# Reading Mutations in a Minibinder for a Phosphopantetheinyl Transferase

The binder covers a patch of helices and loops where aromatic and aliphatic side chains lie beside charged ones. This surface belongs to a 4'-phosphopantetheinyl transferase superfamily protein from Streptomycetaceae, and the 64-residue minibinder meets it with helices 1 and 4.

Target sequence: MGGGRPVPALLAAPGSITTRTAPVPAAARPAADAGWAPVAPAAVAERTPAGVQEAVVDCLVTHHPRLPRDRMGHRLNDAGRWLITEAVADLHGVRLSPRELARDEHRRWSVPELGLTASVAHCAAYSTVALVSGQPVGVDLQDHRDRPFAMQWLGALLGRPDGEPATMRDFAECEALIKASHIRKETFAGVRLPDWRPGWRPTNVGYLVRSADLGDGLQLALATDAPARVRWWWQPDPAAQPVRTATPTLEPAA

Starting binder: SREALERALEDFRESALEFFGDEELIERAIELIRSGRPEEISRFENPPFVRFARSFVEFLRRIL

Backbone model:
């Protein structure tokens, strides 16, 4: 449990997203409530029915600007497994090798001995891992990219009027849904995303989605099938201790 | 331009992989588009993908 790695930063004070002393100017970001849903009290829009224990999604965001895109991109599956094992060690104190992760028929990752499901995504200089007990989870990251055909097509699948294209936020939410539910094929047509708001929003396919703008158009989306509280963790690199945060703010892109 | 076509084809490939996942089918469609025979895609035994690919061909005609 504490082999070459410190106890997860559950004992560390909440802090900034970056380990540098240079602050991210508040004026360079919209209000945190516009892009991030803070950890809400149970009485907010995600209230749990009486008598049901609310699940917790741990969502860790890692910055890794020194990893070459081509190596990381070429082996993202292996890097994803490694990041899941690091998150489990940091947050649950259990060391696993990447090969000890289980994968179901829908390619969802799990840690059966801990009853956890996992999802991982990479985009730009960031990675994210979502962990939850006893329910499916999907996570996705998307930056702004010029994908005009994809956005036009997705807008049509989502039933947007008059050829209105989808956004990269919509795309991230759809990808998270696919990862949580493995909806991949033409049956994705007819999925509806309710108007965006902070927190979980029900879709018409029995899953909930939520998303946040981490800054400069980087969208993080989560999907699951039952209400859950989200605990946010920031990690300045994959080897650092994750830091609990309520409203993380990432450094602006250079 | 050739560059614009290849950027659009990469958008198509990525999107098709994410929504359909059938790499062989997707590469066959791309080859037909590159060779100037997009109409032959209508013969694929996958109506949702055919609709997707037709939408892409129409998109290409607007930008090229």
């Amino acid at each position: 449990m504490g082999g070459g790695r410190p106890v997860p930063a559950l004992l560390a004070a909440p802090g900034s997203i970056t380990t540098r002393t240079a602050p991210v100017p508040a004026a360079a970001r919209p209000a945190a409530d516009a892009g991030w849903a803070p950890v809400a009290p149970a009485a907010v829009a995600e209230r749990t029915p009486a008598g049901v224990q609310e699940a917790v999604v741990d969502c860790l965001v890692t910055h890794h600007p020194r990893l070459p895109r081509d190596r990381m991109g070429h082996r993202l599956n292996d890097a994803g497994r490694w990041l899941i094992t690091e998150a489990v060690a940091d947050l649950h104190g259990v060391r696993l090798s990447p090969r000890e992760l289980a994968r179901d028929e829908h390619r969802r990752w799990s840690v059966p001995e801990l009853g956890l499901t996992a999802s991982v995504a990479h985009c730009a200089a960031y990675s994210t891992v979502a962990l939850v007990s006893g329910q499916p989870v999907g996570v996705d990251l998307q930056d702004h990219r010029d994908r005009p055909f994809a956005m036009q097509w997705l807008g049509a699948l989502l039933g947007r009027p008059d050829g209105e294209p989808a956004t990269m936020r919509d795309f991230a939410e759809c990808e998270a849904l696919i990862k949580a539910s493995h909806i991949r094929k033409e049956t994705f047509a007819g999925v509806r995303l309710p108007d965006w708001r902070p927190g979980w929003r029900p879709t018409n396919v029995g899953y909930l989605v939520r998303s946040a703008d981490l800054g400069d158009g980087l969208q993080l989306a989560l999907a699951t099938d039952a209400p859950a509280r989200v605990r946010w963790w920031w990690q300045p690199d994959p080897a650092a201790q994750p830091v609990r945060t309520a409203t993380p703010t990432l450094e602006p892109a250079a | 331009s050739r560059e614009a076509l290849e950027r659009a084809l990469e958008d198509f490939r990525e999107s098709a992989l994410e929504f359909f996942g059938d790499e062989e089918l997707i590469e066959r469609a791309i080859e037909l588009i590159r060779s100037g025979r997009p109409e032959e895609i209508s013969r694929f035994e996958n109506p949702p993908f055919v609709r997707f690919a037709r939408s892409f061909v129409e998109f290409l005609r607007r930008i090229l």

Every structure here, and every gain, loss or tie, comes from computation and not from measurement. Mutations are always in the binder, and each mutant is built from, and compared with, the best design so far.

## 1. R51->K/F52->M

Problem: What do R51->K/F52->M, neighbors in helix 4, do to binding?

Solution: The pair is predicted to improve binding greatly, and both mutations are carried forward. Binder R51 only grazes target W153, whereas K51 packs against it. M52 keeps the phenylalanine's contacts with target F149 and W153, and the pose shifts. Flexible methionine may fit these rings more easily, but neither mutation can be credited alone.

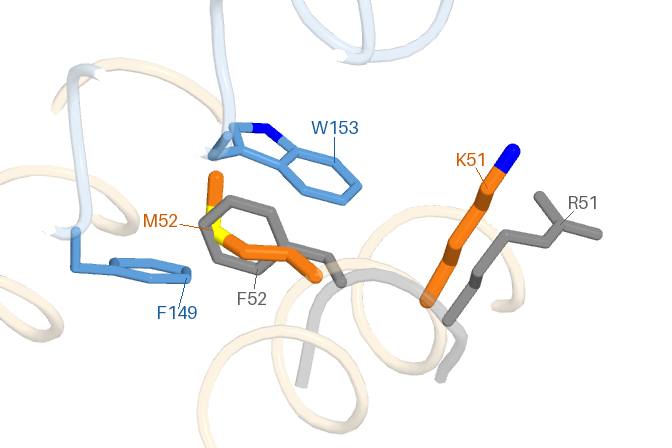
R51->K/F52->M beside target F149 and W153, with old side chains gray, new ones orange and target residues blue. In every panel, a dashed line is a polar contact in that particular model; some don't hold up in repeat predictions, and the text doesn't count them.

## 2. F19->Y

Problem: How does adding a hydroxyl through F19->Y, in helix 1, affect the complex?

Solution: It is predicted to destabilize the complex severely. Binder F19 rests on target L157, but Y19 lies against E175, I178 and K185, hydrogen bonding to E175 and, through its backbone, to K185. The binder shifts, gaining contacts at R7, A8 and D11 but losing those of F12 with target F149, E14 with R145 and K51 with W153. The new hydrogen bonds apparently fail to repay the displacement in this design.

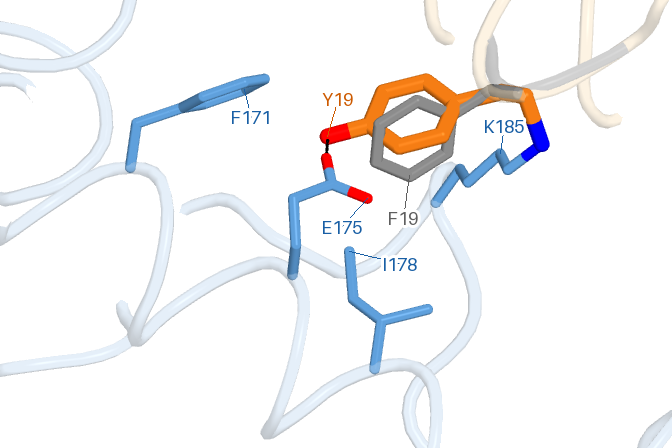
F19->Y near target F171, E175, I178 and K185, with the old binder overlaid on the new pose.

## 3. F12->Q/E14->K

Problem: What follows from F12->Q/E14->K in helix 1?

Solution: The mutant is predicted to weaken binding sharply. It has no reliable pose, so only the old contacts offer clues. Binder F12 packs against target F149, and E14 forms a salt bridge with R145. Removing an aromatic partner and placing a positive charge near arginines could each hurt.

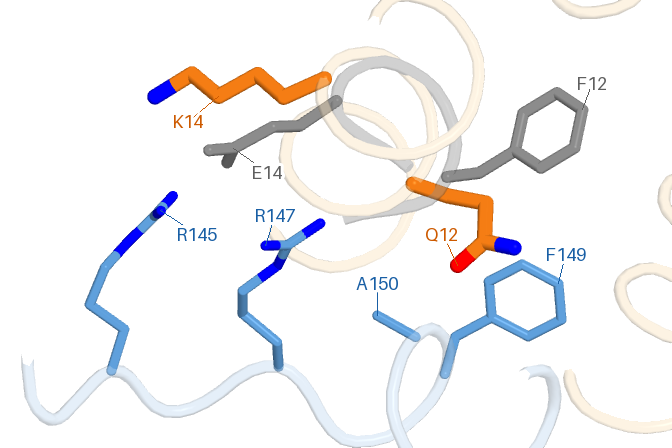
F12->Q/E14->K overlaid on the earlier pose, near target R145, R147, F149 and A150.

## 4. S15->V/M52->E

Problem: How does S15->V/M52->E, which alters both contact helices, fare?

Solution: It is predicted to impair binding heavily. Binder V15 packs against target W153 and F171 but cannot make serine's hydrogen bond to R147. E52 leaves F149 and merely brushes W153 and nearby residues. The pose moves, and binder F12, F19 and K51 lose packing. Both the missing hydroxyl and a charge beside aromatic rings are plausible causes.

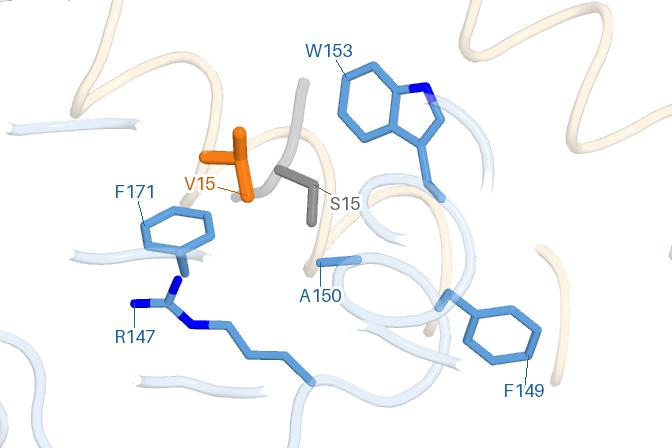
S15->V among target R147, F149, A150, W153 and F171.

## 5. S15->Y/S55->L

Problem: What happens when S15->Y/S55->L enlarges a serine in each contact helix?

Solution: The change is predicted to diminish binding greatly. No dependable pose emerges. Binder S15 hydrogen bonds to target R147 and S55 sits against W153, so larger side chains may crowd either spot.

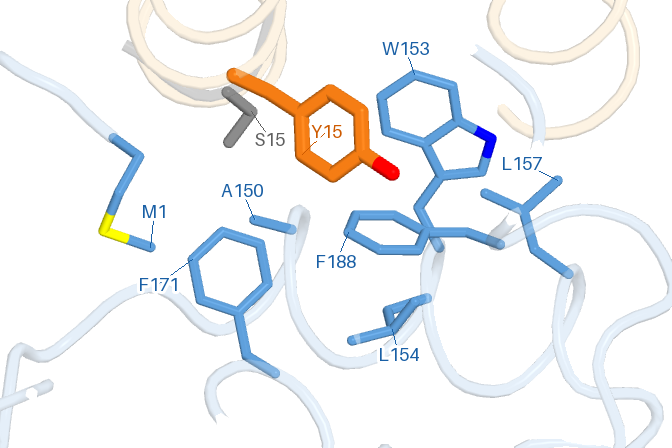
S15->Y with target A150, W153, L154, L157 and F171.

## 6. F12->L/F20->E

Problem: What is the effect of replacing helix 1 phenylalanines through F12->L/F20->E?

Solution: This mutant is predicted to destabilize the complex markedly. Its placement is uncertain. Binder F12 normally meets target F149, and F20 meets E186. Leucine may cover the F149 ring less well, while E20 could repel E186.

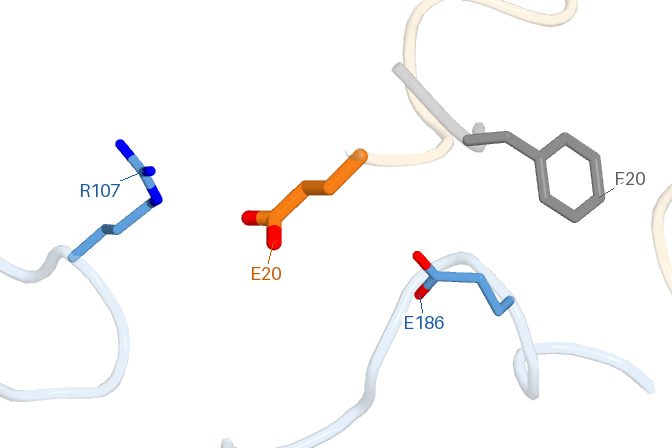
F20->E overlaid on the earlier pose, near target R107 and E186.

## 7. S15->Y/M52->F

Problem: What does S15->Y/M52->F, which restores the original residue 52, do?

Solution: It is predicted to weaken binding substantially. Again the pose cannot be trusted. Phenylalanine at binder position 52 can pack against target F149 and W153, as the starting design shows. Suspicion therefore falls on Y15, shared with mutant 5 and probably too bulky to mimic serine's bond to R147, though it is never tested alone.

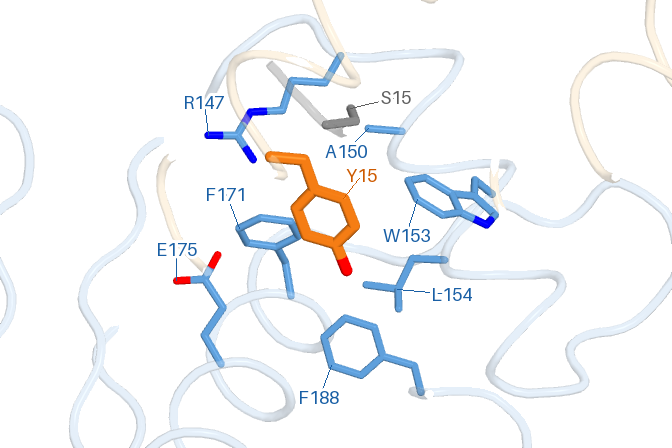
S15->Y with target R147, A150, W153, F171 and E175.

## 8. D11->N/S15->D

Problem: Does moving a negative charge along helix 1, through D11->N/S15->D, change binding?

Solution: The move is predicted to impair binding severely. Binder D11 packs against target R147 and F149 and hydrogen bonds to the backbone of F149 and A150, whereas N11 holds no lasting contact. D15 gains a salt bridge with R147, but binder F19 leaves L157. A carboxylate accepts hydrogen bonds from backbone NH groups especially well, which may explain why the new bridge is insufficient.

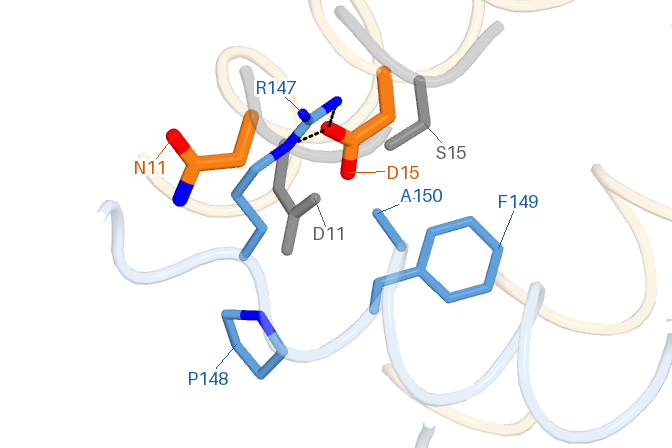
D11->N/S15->D beside target R147, P148, F149 and A150.

## 9. D11->Y/R62->S

Problem: What results from exchanging charged residues in helices 1 and 4 through D11->Y/R62->S?

Solution: The exchange is predicted to diminish binding drastically. No convincing pose is found. Tyrosine is unlikely to reproduce binder D11's bonds to the target backbone, and serine is probably too short to keep R62's hydrogen bond to target Q152.

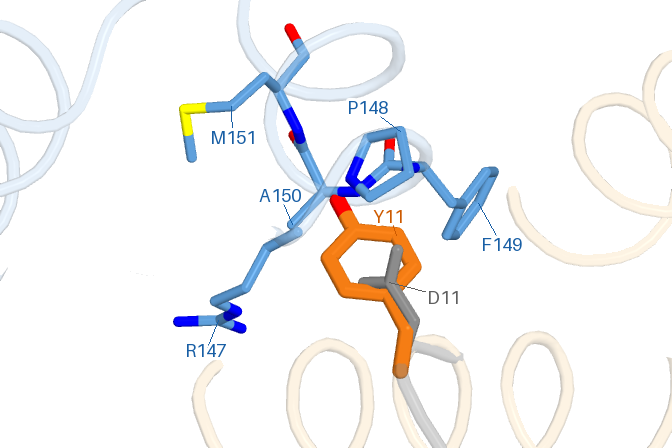
D11->Y overlaid on the earlier pose, near target R147, F149 and A150.

## 10. S15->T/F20->I

Problem: How do the branched side chains of S15->T/F20->I affect helix 1's binding?

Solution: They are predicted to strengthen binding, and both are carried forward. Binder T15 keeps the hydrogen bond to target R147 and adds packing against F149, A150 and W153, while E14 gains a salt bridge with R147. I20 gives up the contact with target E186. Threonine's extra methyl group plausibly fills space without sacrificing the hydroxyl, although the two mutations are not separated.

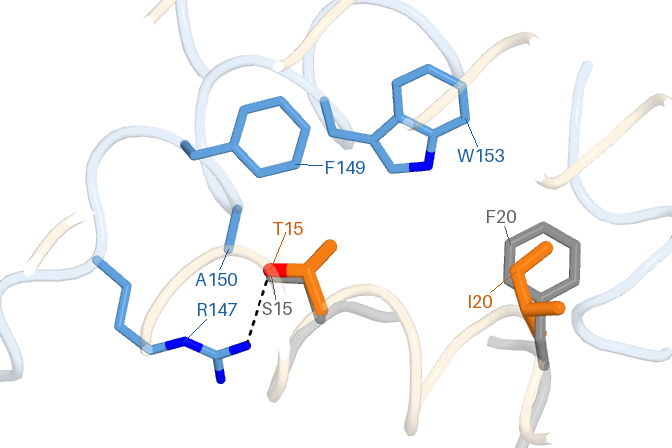
S15->T/F20->I with target R147, F149, A150 and W153, the old binder overlaid on the new pose.

## 11. F19->Y

Problem: What does F19->Y do now that helix 1 carries T15 and I20?

Solution: Here it is predicted to boost binding, and the mutant becomes the best design so far. Binder Y19 retains phenylalanine's packing against target W153 and L157 and also reaches K185. The same mutation displaces the binder in mutant 2, so T15 and I20 may steady the helix enough for tyrosine to add a contact without losing others.

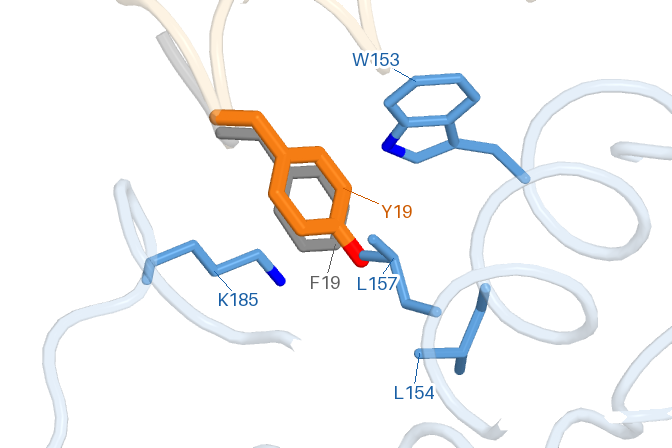
F19->Y beside target W153, L154, L157 and K185.

## 12. T15->L

Problem: How does the complex respond to T15->L in helix 1?

Solution: Leucine is predicted to destabilize the complex strongly. Binder L15 packs against target W153 and F171 but loses threonine's hydrogen bond to R147 and its contacts with F149 and A150. The pose shifts: binder R7 gains a salt bridge with target D146, while F12 leaves F149 and Y19 leaves W153 and L157. Together with the earlier mutants, this suggests that position 15 needs both small size and a hydroxyl.

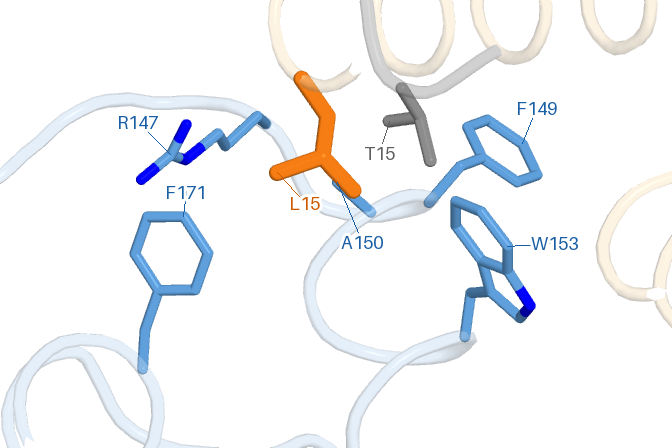
T15->L among target R147, F149, A150, W153 and F171.

## 13. E14->K

Problem: What does the helix 1 charge reversal E14->K do by itself?

Solution: It is predicted to weaken binding greatly. Binder K14 still touches target R147, but the salt bridges with R145 and R147 are gone. The binder moves, taking F12 off F149 and T15 off F149 and A150. Repulsion between lysine and the arginines is a likely cause.

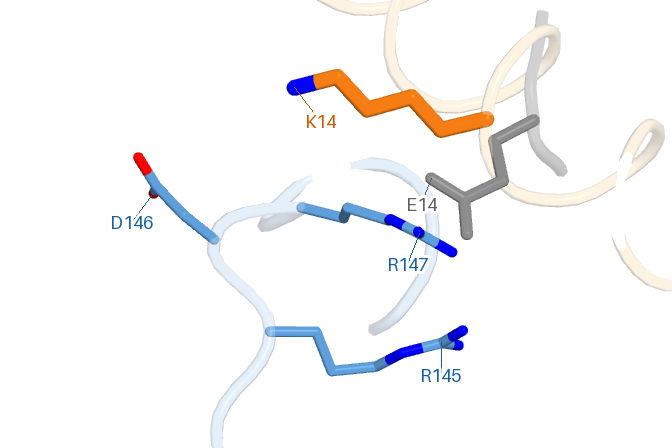
E14->K near target R145, D146 and R147.

## 14. E14->S/F59->H

Problem: What comes of E14->S/F59->H, in helices 1 and 4?

Solution: Binding is predicted to stay about the same, and the mutations are not kept. Binder S14 loses the salt bridges and only skims target R147. H59 preserves the ring's packing against P148 and F149 and now hydrogen bonds to Q152. Either that bond offsets the loss, or the bridges matter less than avoiding a positive charge.

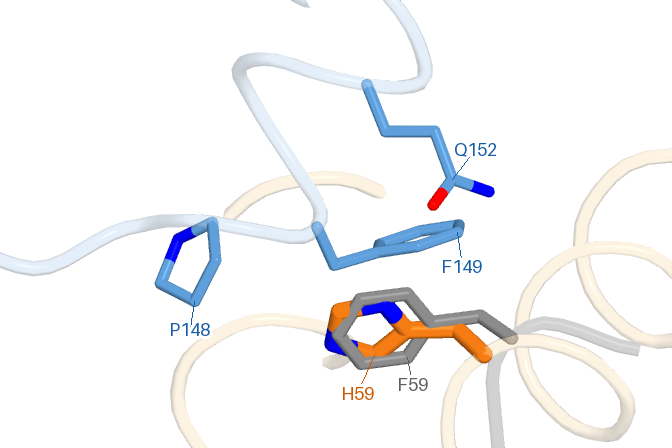
F59->H beside target P148, F149 and Q152.

## 15. E14->L/F56->L

Problem: How does a leucine in each contact helix, E14->L/F56->L, affect binding?

Solution: The pair is predicted to impair binding considerably. Binder L14 touches target R147 without salt bridges, and L56 still meets F149. In the shifted pose, binder D11 pairs with R147, but E18 nears the like-charged target E175, Y19 leaves K185 and K51 leaves W153. Since mutant 14 tolerates losing the bridges, a greasy residue beside the arginines or a smaller one at 56 may contribute.

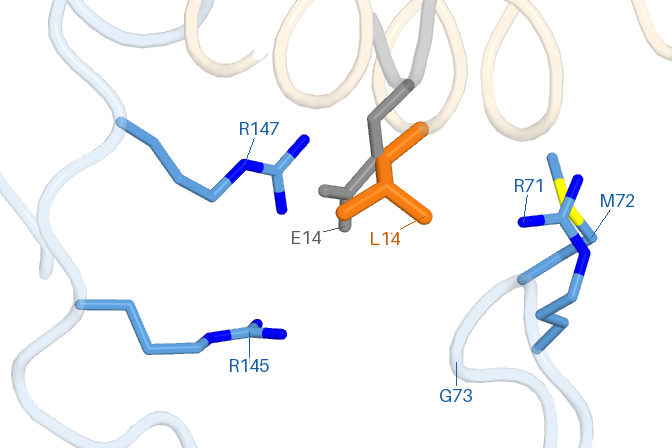
E14->L with target R71, M72, G73, R145 and R147.

## 16. E14->V/E18->D

Problem: What happens when E14->V/E18->D shortens neighboring glutamates on helix 1?

Solution: The mutant is predicted to diminish binding steeply. Its pose is unreliable. Valine cannot form binder E14's salt bridges, and aspartate may be too short to bridge target R147 and pack against F171 as E18 does. Both residues also favor helices less than glutamate.

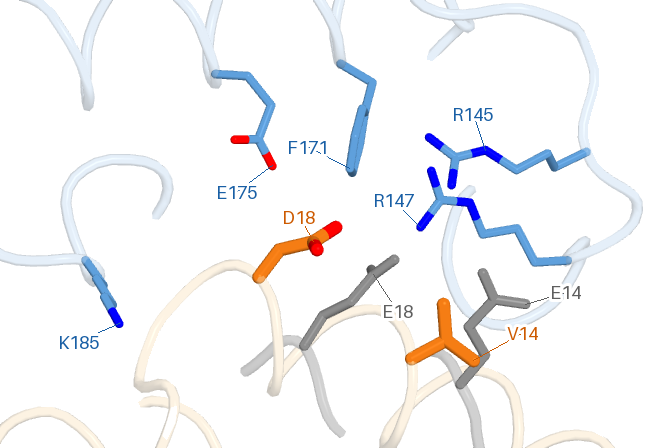
E14->V/E18->D with target R145, R147, F171, E175 and K185.

## 17. M52->L/S55->D

Problem: What is the effect of M52->L/S55->D in helix 4?

Solution: It is predicted to destabilize the complex greatly. Binder L52 still packs against target F149 and W153, and D55 against W153. Binder K51 loses W153, while D11 gains a salt bridge with R147. These modest changes do not explain so large a drop, though a carboxylate against tryptophan may be costly.

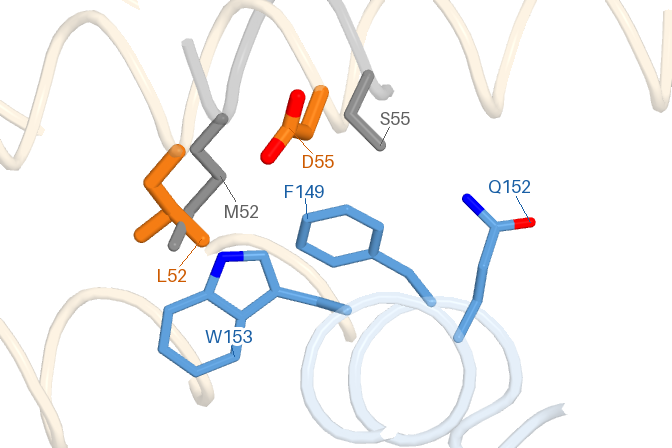
M52->L/S55->D beside target F149, Q152 and W153.

## What the target wants from a binder

The best design overall is mutant 11, carrying S15->T/F19->Y/F20->I/R51->K/F52->M. It is predicted to improve binding greatly over the start, with a confidently modelled interface.

Final binder: SREALERALEDFRETALEYIGDEELIERAIELIRSGRPEEISRFENPPFVKMARSFVEFLRRIL

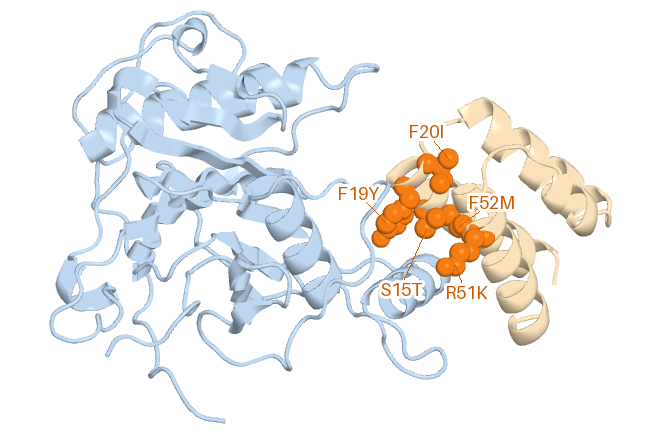
The final complex, with the target pale blue, the binder pale orange and side chains that differ from the start as orange spheres.

The predictions favor close, largely nonpolar packing around target F149 and W153. Binder F12, M52, F56 and F59 cover F149, while M52, S55 and the chain of K51 lie against W153. Position 59 appears to accept histidine, and R62 supplies a hydrogen bond to target Q152.

On helix 1, they favor aspartate at 11 for the target backbone at F149 and A150, and glutamates at 14 and 18 for the target's arginines, although serine at 14 is tolerated alongside H59. Position 15 is best served by a small hydroxyl-bearing residue such as threonine, which bonds to R147 while packing. Position 19 suits an aromatic ring against W153 and L157, with tyrosine preferred only once T15 and I20 are present.

The clearest things to avoid are a positive charge at 14 and a bulky or purely nonpolar residue at 15. On the weaker evidence of paired mutations, the predictions also disfavor acids at 52 or 55 and replacing D11 or F12.